Tuning a minibinder against a transglutaminase-like protein

The target is a transglutaminase-like domain-containing protein from the bacterial candidate phyla, possibly just one domain of it. Its binding site combines part of a helix with neighbouring strands and loops.

Target sequence: MNKQIKKYLKSGQQTEITPKIIEIASTFKNEGLELIFEMLQWVQKNIKDTDSVEFKKKFFRKRTADEIIKSKVTTGCTDYALVFIAFARVRKIPTVYVEAIRRKWLDIGDEKYIEGHIFAECFIDSKWYIVNPEEGAIQIAYHQFVIFDKGLDSWNIGIKKFNDLKNKFLKFKEEYRKKKS

Starting minibinder, 65 residues: MSKKKRRQRRELIRLLLHLLNRLRRAIEKRKNSPNMSPEDREDLEEEIRELIEQIKELIEMIKKI

Here is the predicted structure of the unmutated complex.
């Protein structure tokens, strides 16, 4: 396994491996893609969305995987992904945090309605698989999304609050539109 | 076929089954949701198109192994 892949076995600060995370990850019985599906199933079953706008605003990109697991509540796509990624890395699957931007927003959206999504990429048997933890799915293409950045977690790529996301996405949109012209 | 290629083929077939199940569920949702908003319906149709495209691409990948 080369150095570029091995770095995605390391924890980021937001995906710090804790005794609780190790305990849960040790219960999974499968390997390969079946392990990916098993971890997705756990996340879907045990971490629930909330209708609280106040909670989502307060905790947007603010929590670690451990905190999310203990609360059993997600603020959105990032939180599902953080928990999944922490489990995958404990199970020795090199796993990338992927920040993506909806292509339609880059083309014609305005700054009021930023549209993004979080994926993971898992390295299994010499191949990368795209994982959508929020949807509990594996896929082979990003289709309607453009990759903004890849890293260990949201804090690792410099996004710790909504304004970080907004400023980085607007800058990327400016450069993206210049290339198209 | 090498041991690595056989495992890769099995993994891709497993993924194909997953995508086919997602497509089945999306088509059932379309059938069972006549009162869906225009925006949600458009999102669902896009999802169905993307699943079909992925399935076709995955079949080609499996053929090449």
């Amino acid at each position: 396994m080369n150095k570029q892949i091995k770095k995605y076995l390391k924890s980021g600060q937001q995906t710090e491996i804790t005794p609780k995370i190790i305990e849960i990850a040790s219960t999974f019985k499968n390997e390969g893609l079946e392990l990916i599906f098993e971890m997705l199933q756990w996340v879907q079953k045990n971490i629930k969305d909330t209708d609280s706008v106040e909670f989502k605003k307060k905790f947007f990109r603010k929590r670690t995987a451990d905190e999310i697991i203990k609360s059993k509540v997600t603020t959105g796509c990032t939180d599902y992904a953080l928990v999944f990624i922490a489990f995958a890395r404990v199970r020795k699957i090199p796993t990338v945090y992927v920040e993506a931007i909806r292509r339609k927003w880059l083309d014609i959206g305005d700054e009021k309605y930023i549209e993004g999504h979080i994926f993971a990429e898992c390295f299994i048997d010499s191949k990368w698989y795209i994982v959508n933890p929020e949807e509990g799915a594996i896929q082979i293409a990003y289709h309607q999304f453009v990759i903004f950045d890849k890293g260990l977690d949201s804090w690792n790529i410099g996004i710790k609050k909504f304004n970080d996301l907004k400023n980085k996405f607007l800058k990327f949109k400016e450069e993206y539109r210049k290339k198209k012209s | 076929m090498s041991k690595k290629k056989r495992r890769q083929r099995r993994e891709l077939i497993r993924l194909l089954l997953h995508l086919l199940n997602r497509l089945r569920r999306a088509i059932e949702k379309r059938k069972n949701s006549p009162n869906m908003s225009p925006e949600d319906r458009e999102d669902l149709e896009e999802e169905i198109r993307e699943l079909i495209e992925q399935i076709k691409e995955l079949i080609e990948m499996i053929k090449k192994i």

On the target, the helix supplies L33, E34 and F37, the strands include K127, Y129, A137 and I138, and the loops include D125, I140, H143 and Q144. The binder meets this surface with two helices. All structures and binding effects here are computed, and none was measured. Each variant is made from and compared with the template, meaning the best design so far.

What does E45→A + E46→Q do on the binder's second helix, where E45 has no lasting target contact and E46 only grazes target Q144?

Result: Predicted binding is essentially unchanged, and the template stays. A45 makes no lasting contact and Q46 still grazes Q144, so these two charges seem to matter little in the starting design.

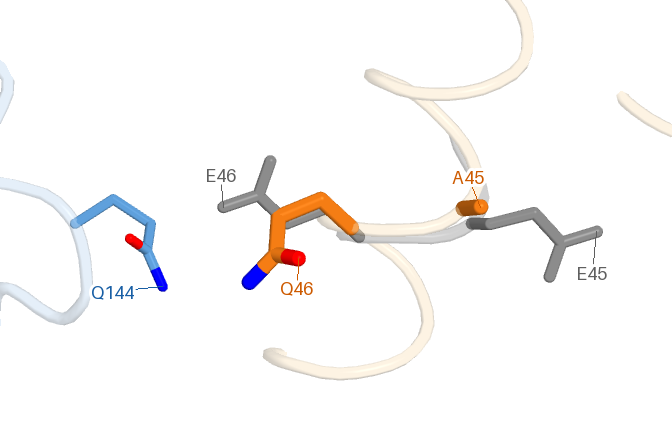
E45→A + E46→Q near target Q144, with old side chains in gray, new ones in orange and target residues in blue. Here and below, any dashes link polar atoms that lie close in one sampled model; the discussion ignores those that don't recur across predictions.

On the first helix, E11 rests against target L33 near the like-charged D125, while R14 lies against target E34 and F37 and forms a salt bridge with E34. How does E11→M + R14→N fare?

Result: Predicted binding is sharply reduced, and the binder can no longer be placed reliably. Losing arginine's reach and charge is a plausible cause, but the two mutations cannot be separated.

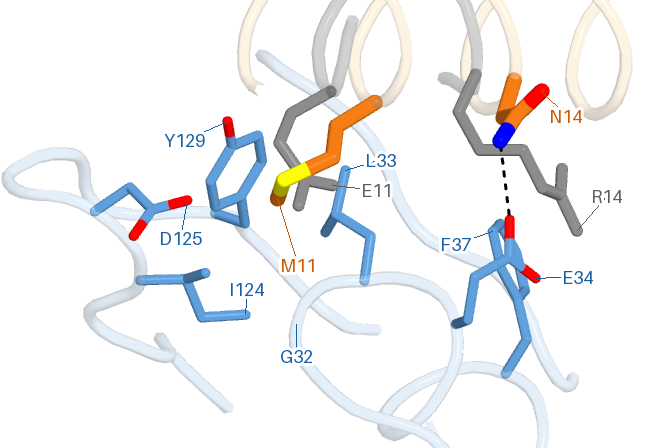
E11→M + R14→N with target L33, E34, F37 and D125.

What about L15→I + E46→R, given that first-helix L15 nestles against target Y129 and I138, and E46 skims Q144?

Result: The pair is predicted to be very harmful, leaving no dependable bound arrangement. Isoleucine branches closer to the backbone and may fit the hydrophobic patch poorly, though the new arginine could also be responsible.

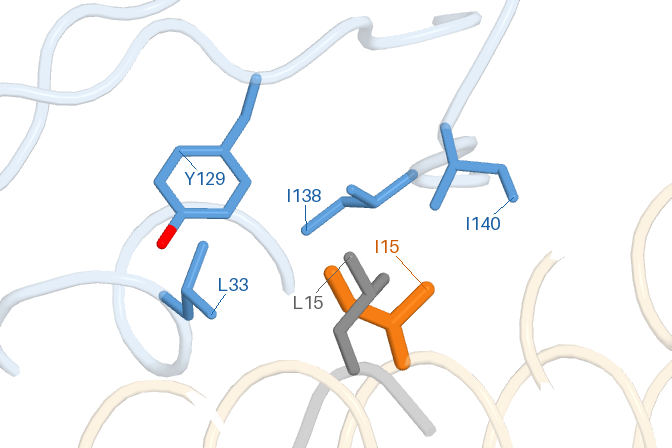
L15→I with target L33, Y129, I138 and I140.

What happens with E46→Q alone, which neutralizes the side chain grazing target Q144?

Result: Predicted binding is about the same, and the mutation is not kept. Glutamine makes the same faint contact as glutamate.

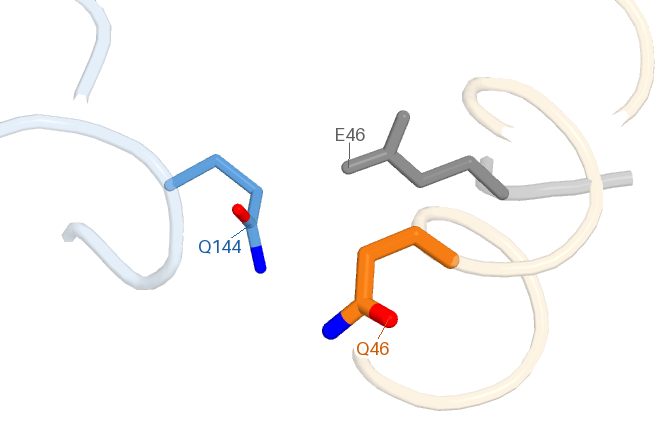
E46→Q beside target Q144.

First-helix R7 forms a salt bridge with target D125. What is the effect of R7→T?

Result: The mutation is predicted to be harmless, though the template keeps R7. The short, neutral threonine hardly reaches D125, which suggests that this salt bridge contributes little.

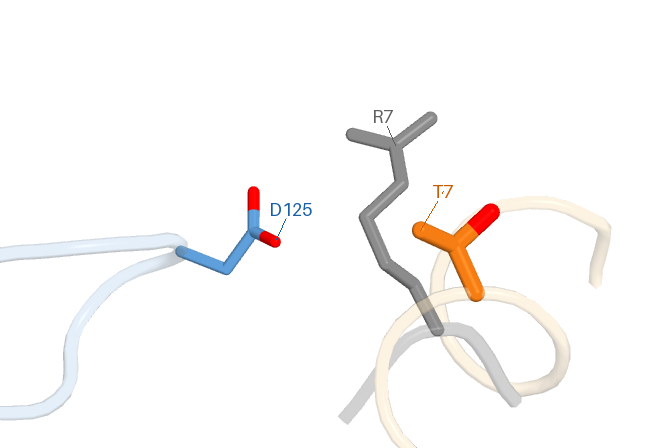
R7→T beside target D125.

Second-helix Q54 hydrogen-bonds to the backbone of target I140 and sits against I140 and H143. What follows from Q54→L?

Result: Predicted binding is greatly reduced, with no trustworthy placement of the binder. Leucine has similar bulk, but its side chain cannot hydrogen-bond, so it probably leaves a polar group of the target backbone without a partner.

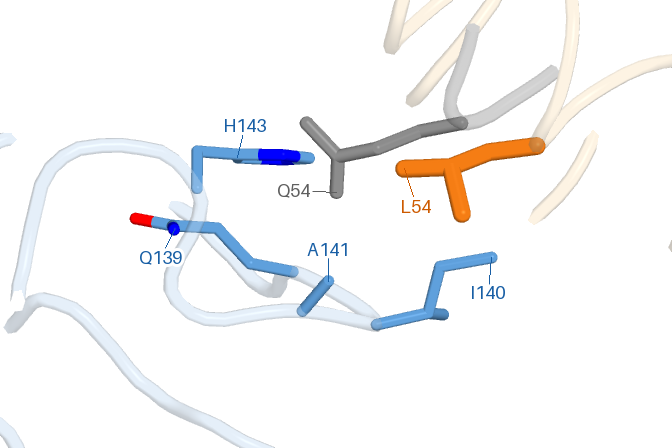
Q54→L with target Q139, I140, A141 and H143.

How does E11→Q + E50→D do, with E11 touching target L33 near D125, and second-helix E50 lying against target H143 and Q144?

Result: Predicted binding is improved, and this variant becomes the template. Q11 keeps the L33 contact and hydrogen-bonds to D125, plausibly turning a repulsion into an attraction. The shorter D50 touches H143 and hydrogen-bonds to it. Binder E57 also gains a hydrogen bond to H143 while leaving I140. Either mutation, or both, could account for the gain.

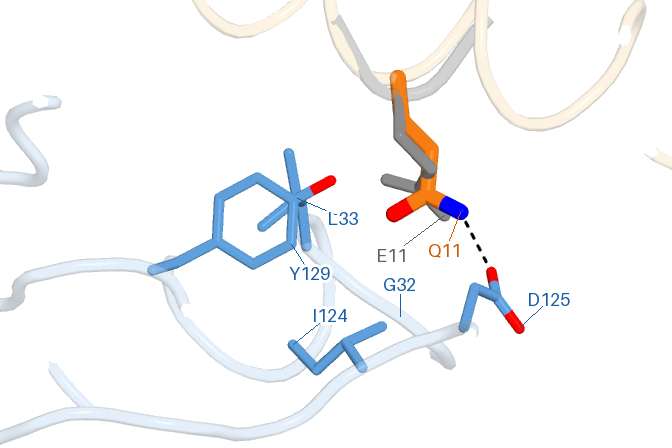
E11→Q with target G32, L33, D125 and Y129.

In this template, E46 forms a salt bridge with target R102 and leans on Q144. What does E46→Q do here?

Result: It is now predicted to be helpful and is carried forward. Q46 stays against Q144 without the salt bridge. Binder D50 moves its hydrogen bond from H143 to Q144, E57 loses its own bond to H143, and L15 loses a contact with target I140. These contacts do not clearly explain the gain. One possibility is that removing a negative charge a helical turn from D50 lets that aspartate settle differently.

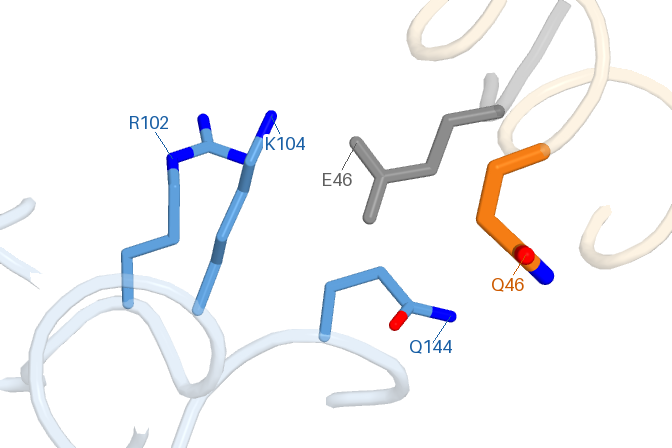
E46→Q with target R102, K104 and Q144.

First-helix R22 touches target A137, and second-helix E57 now rests on I140. What comes of R22→K + E57→P?

Result: Predicted binding is strongly reduced. K22 still touches A137, P57 scarcely reaches I140, and binder D50 gains a backbone hydrogen bond with H143. Proline tends to disrupt helices and is the likelier cause, although neither mutation is tested alone.

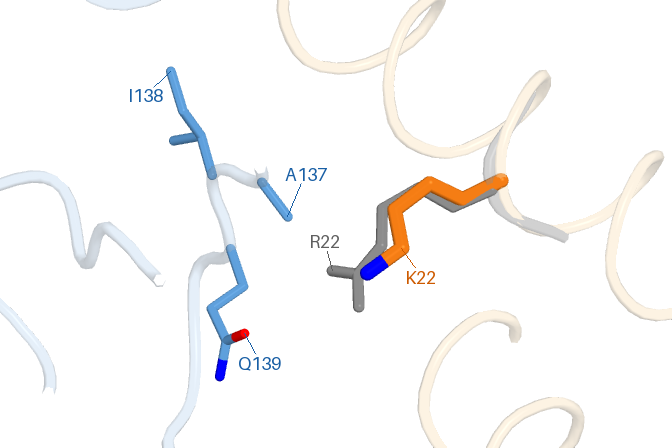
R22→K with target A137, I138 and Q139.

Near the start of the first helix, K4 just brushes target S126. How does K4→L compare?

Result: Predicted binding is improved, and L4 joins the template. The leucine lies against target D125, while binder Q8 gains a hydrogen bond to the D125 backbone and a contact with K127. Leucine may help seat this end of the helix against the target loop.

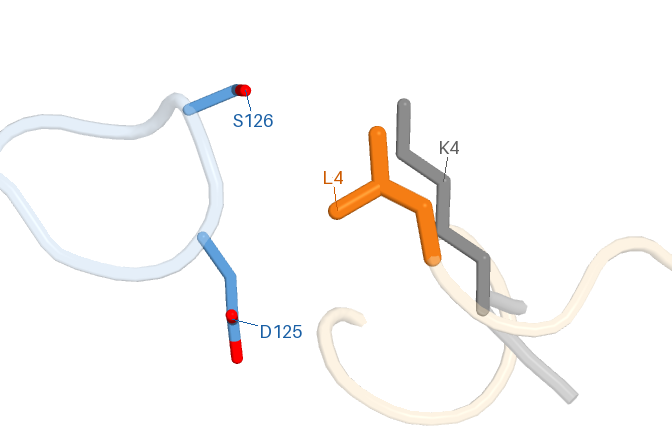
K4→L with target D125 and S126.

What about P34→G, at a binder loop position with no persistent target contact?

Result: The mutation is predicted to be harmless but is not adopted. Glycine makes no lasting contact either, and the loop appears to tolerate a more flexible residue.

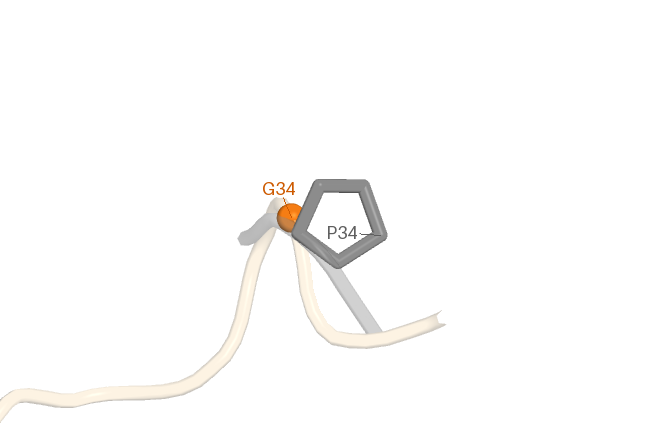
P34→G, with no target residue near enough to draw.

Second-helix M61 lightly touches target I140. What does M61→Q do?

Result: Predicted binding is effectively unchanged, so M61 stays. Q61 brushes target K127 instead, and binder Q8 loses its contact with that residue. Neither light touch from position 61 seems important.

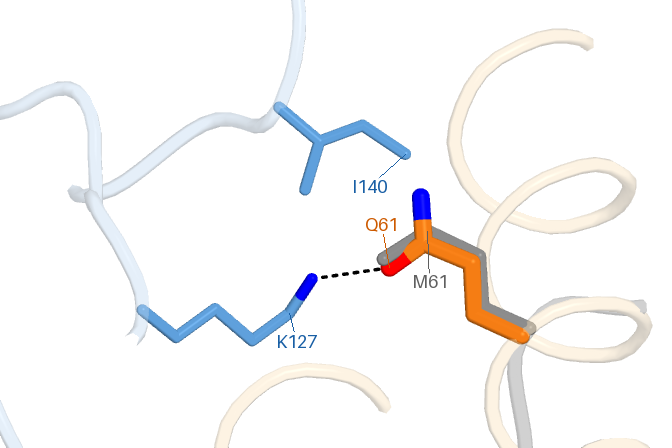
M61→Q with target K127 and I140.

How does E53→D fare, shortening a second-helix side chain that has no stable target contact in this template?

Result: Predicted binding stays about level, and E53 remains. The aspartate keeps the charge and likewise finds no regular partner on the target.

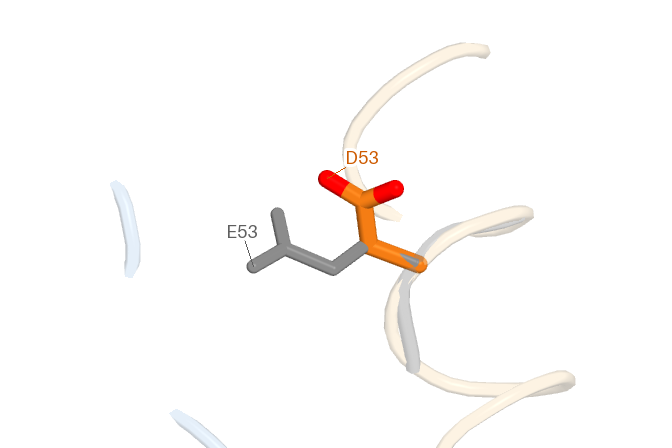
E53→D, with no target residue in drawing range.

K64, at the end of the second helix, does not consistently touch the target. What is the effect of reversing its charge with K64→D?

Result: The reversal is predicted to be harmless, and the template is left alone. D64 does not engage the target either, which probably explains the indifference to charge.

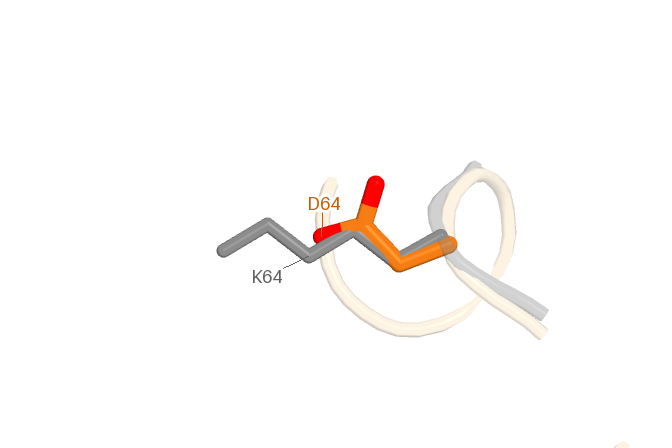
K64→D, with no target residue close enough to show.

Binder Q11 sits against target G32 and L33 and hydrogen-bonds to D125 and the L33 backbone. What happens with Q11→R?

Result: Predicted binding is much reduced. R11 forms a salt bridge with D125 and touches L33 and Y129, but the bond to the L33 backbone is gone. Binder L4 and R7 no longer press against D125, and Q8 loses its bond to that residue's backbone. The long arginine seems to displace its neighbours, costing more than the charge pair returns.

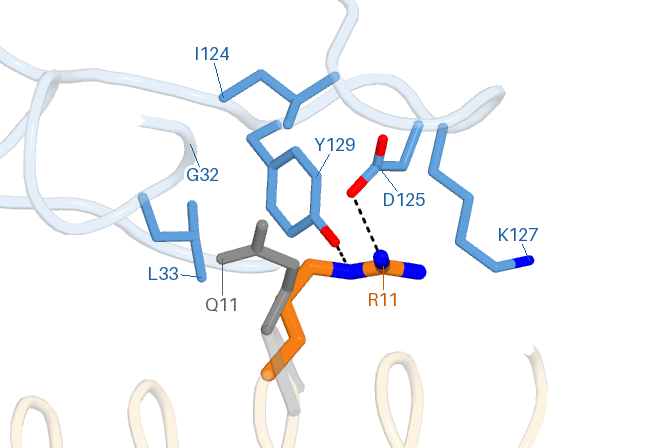
Q11→R with target G32, L33, D125 and Y129.

First-helix H18 fits against target F37, A137 and I138 and hydrogen-bonds to the I138 backbone. What does H18→R bring?

Result: This mutation is predicted to be very harmful. R18 keeps F37 and forms a salt bridge with E34, but gives up A137 and I138. Binder R14 loses its close fit against E34 and F37, and Q11 its bond to D125. New contacts from binder E53 to H143 and Q54 to Q139 do not compensate. Arginine probably competes with R14 while vacating a spot suited to histidine's compact ring.

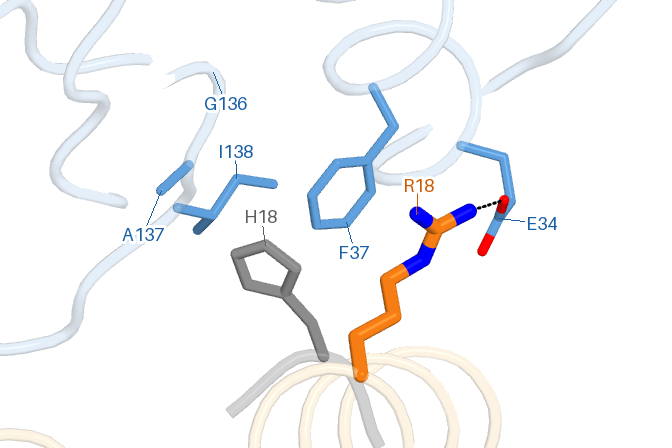
H18→R with target E34, F37, A137 and I138.

What about Q11→S + E28→A on the first helix, where Q11 engages target G32, L33 and D125, and E28 has no lasting contact?

Result: Predicted binding is roughly unchanged, and the template is retained. S11 touches L33 without glutamine's hydrogen bonds, binder R14 gains a contact with L33, and A28 stays out of the interface. Those hydrogen bonds thus appear dispensable, unless A28 offsets their loss.

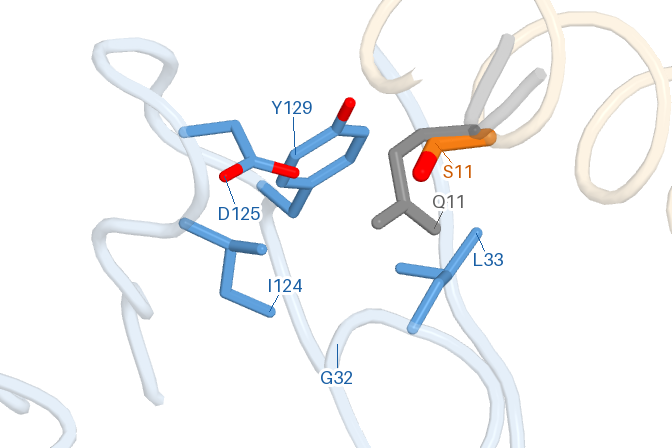
Q11→S with target G32, L33, D125 and Y129.

Binder L15 lies among target Y129, I138 and I140. How does L15→T fare?

Result: Predicted binding is severely reduced, and the binder's position becomes uncertain. Threonine is smaller, polar and, like isoleucine, branched next to the backbone. Both variants at this position fit the idea that the patch needs leucine's shape as well as its hydrophobicity.

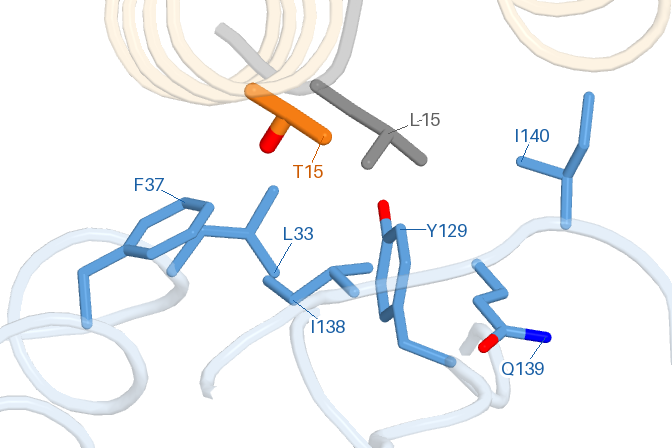
L15→T with target L33, F37, Y129, I138 and I140.

The best design overall carries K4→L + E11→Q + E46→Q + E50→D. Its predicted binding is greatly improved over the start, and its interface is modelled with confidence.

Final sequence: MSKLKRRQRRQLIRLLLHLLNRLRRAIEKRKNSPNMSPEDREDLEQEIRDLIEQIKELIEMIKKI

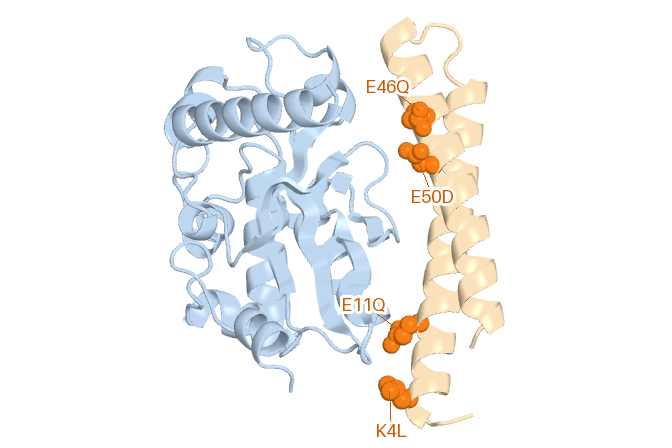
The whole final complex, with the target in pale blue, the binder in pale orange and side chains that differ from the start as orange spheres.

What does this target want from a binder? The predictions favor a hydrophobic centre flanked by hydrogen bonds to the target backbone. That means leucine at binder position 15 against target Y129, I138 and I140, histidine at 18 bonding to the I138 backbone, and glutamine at 54 bonding to the I140 backbone. Arginine at 14, against target E34 and F37, also looks worth keeping, though it is changed only as part of a pair.

Around target D125, the predictions favor leucine at binder position 4 and a neutral polar residue of modest size at 11, either glutamine or apparently serine. Near target H143 and Q144, they favor glutamine at 46 alongside aspartate at 50, with the glutamine predicted to help only once Q11 and D50 are present. Binder positions 7, 28, 34, 45, 53, 61 and 64 tolerate the replacements tried.

The predictions argue against arginine at 11 or 18, even though each makes a new salt bridge, and against threonine at 15 or leucine at 54. Isoleucine at 15 and proline within the second helix are probably best avoided too, although that evidence comes from paired mutations.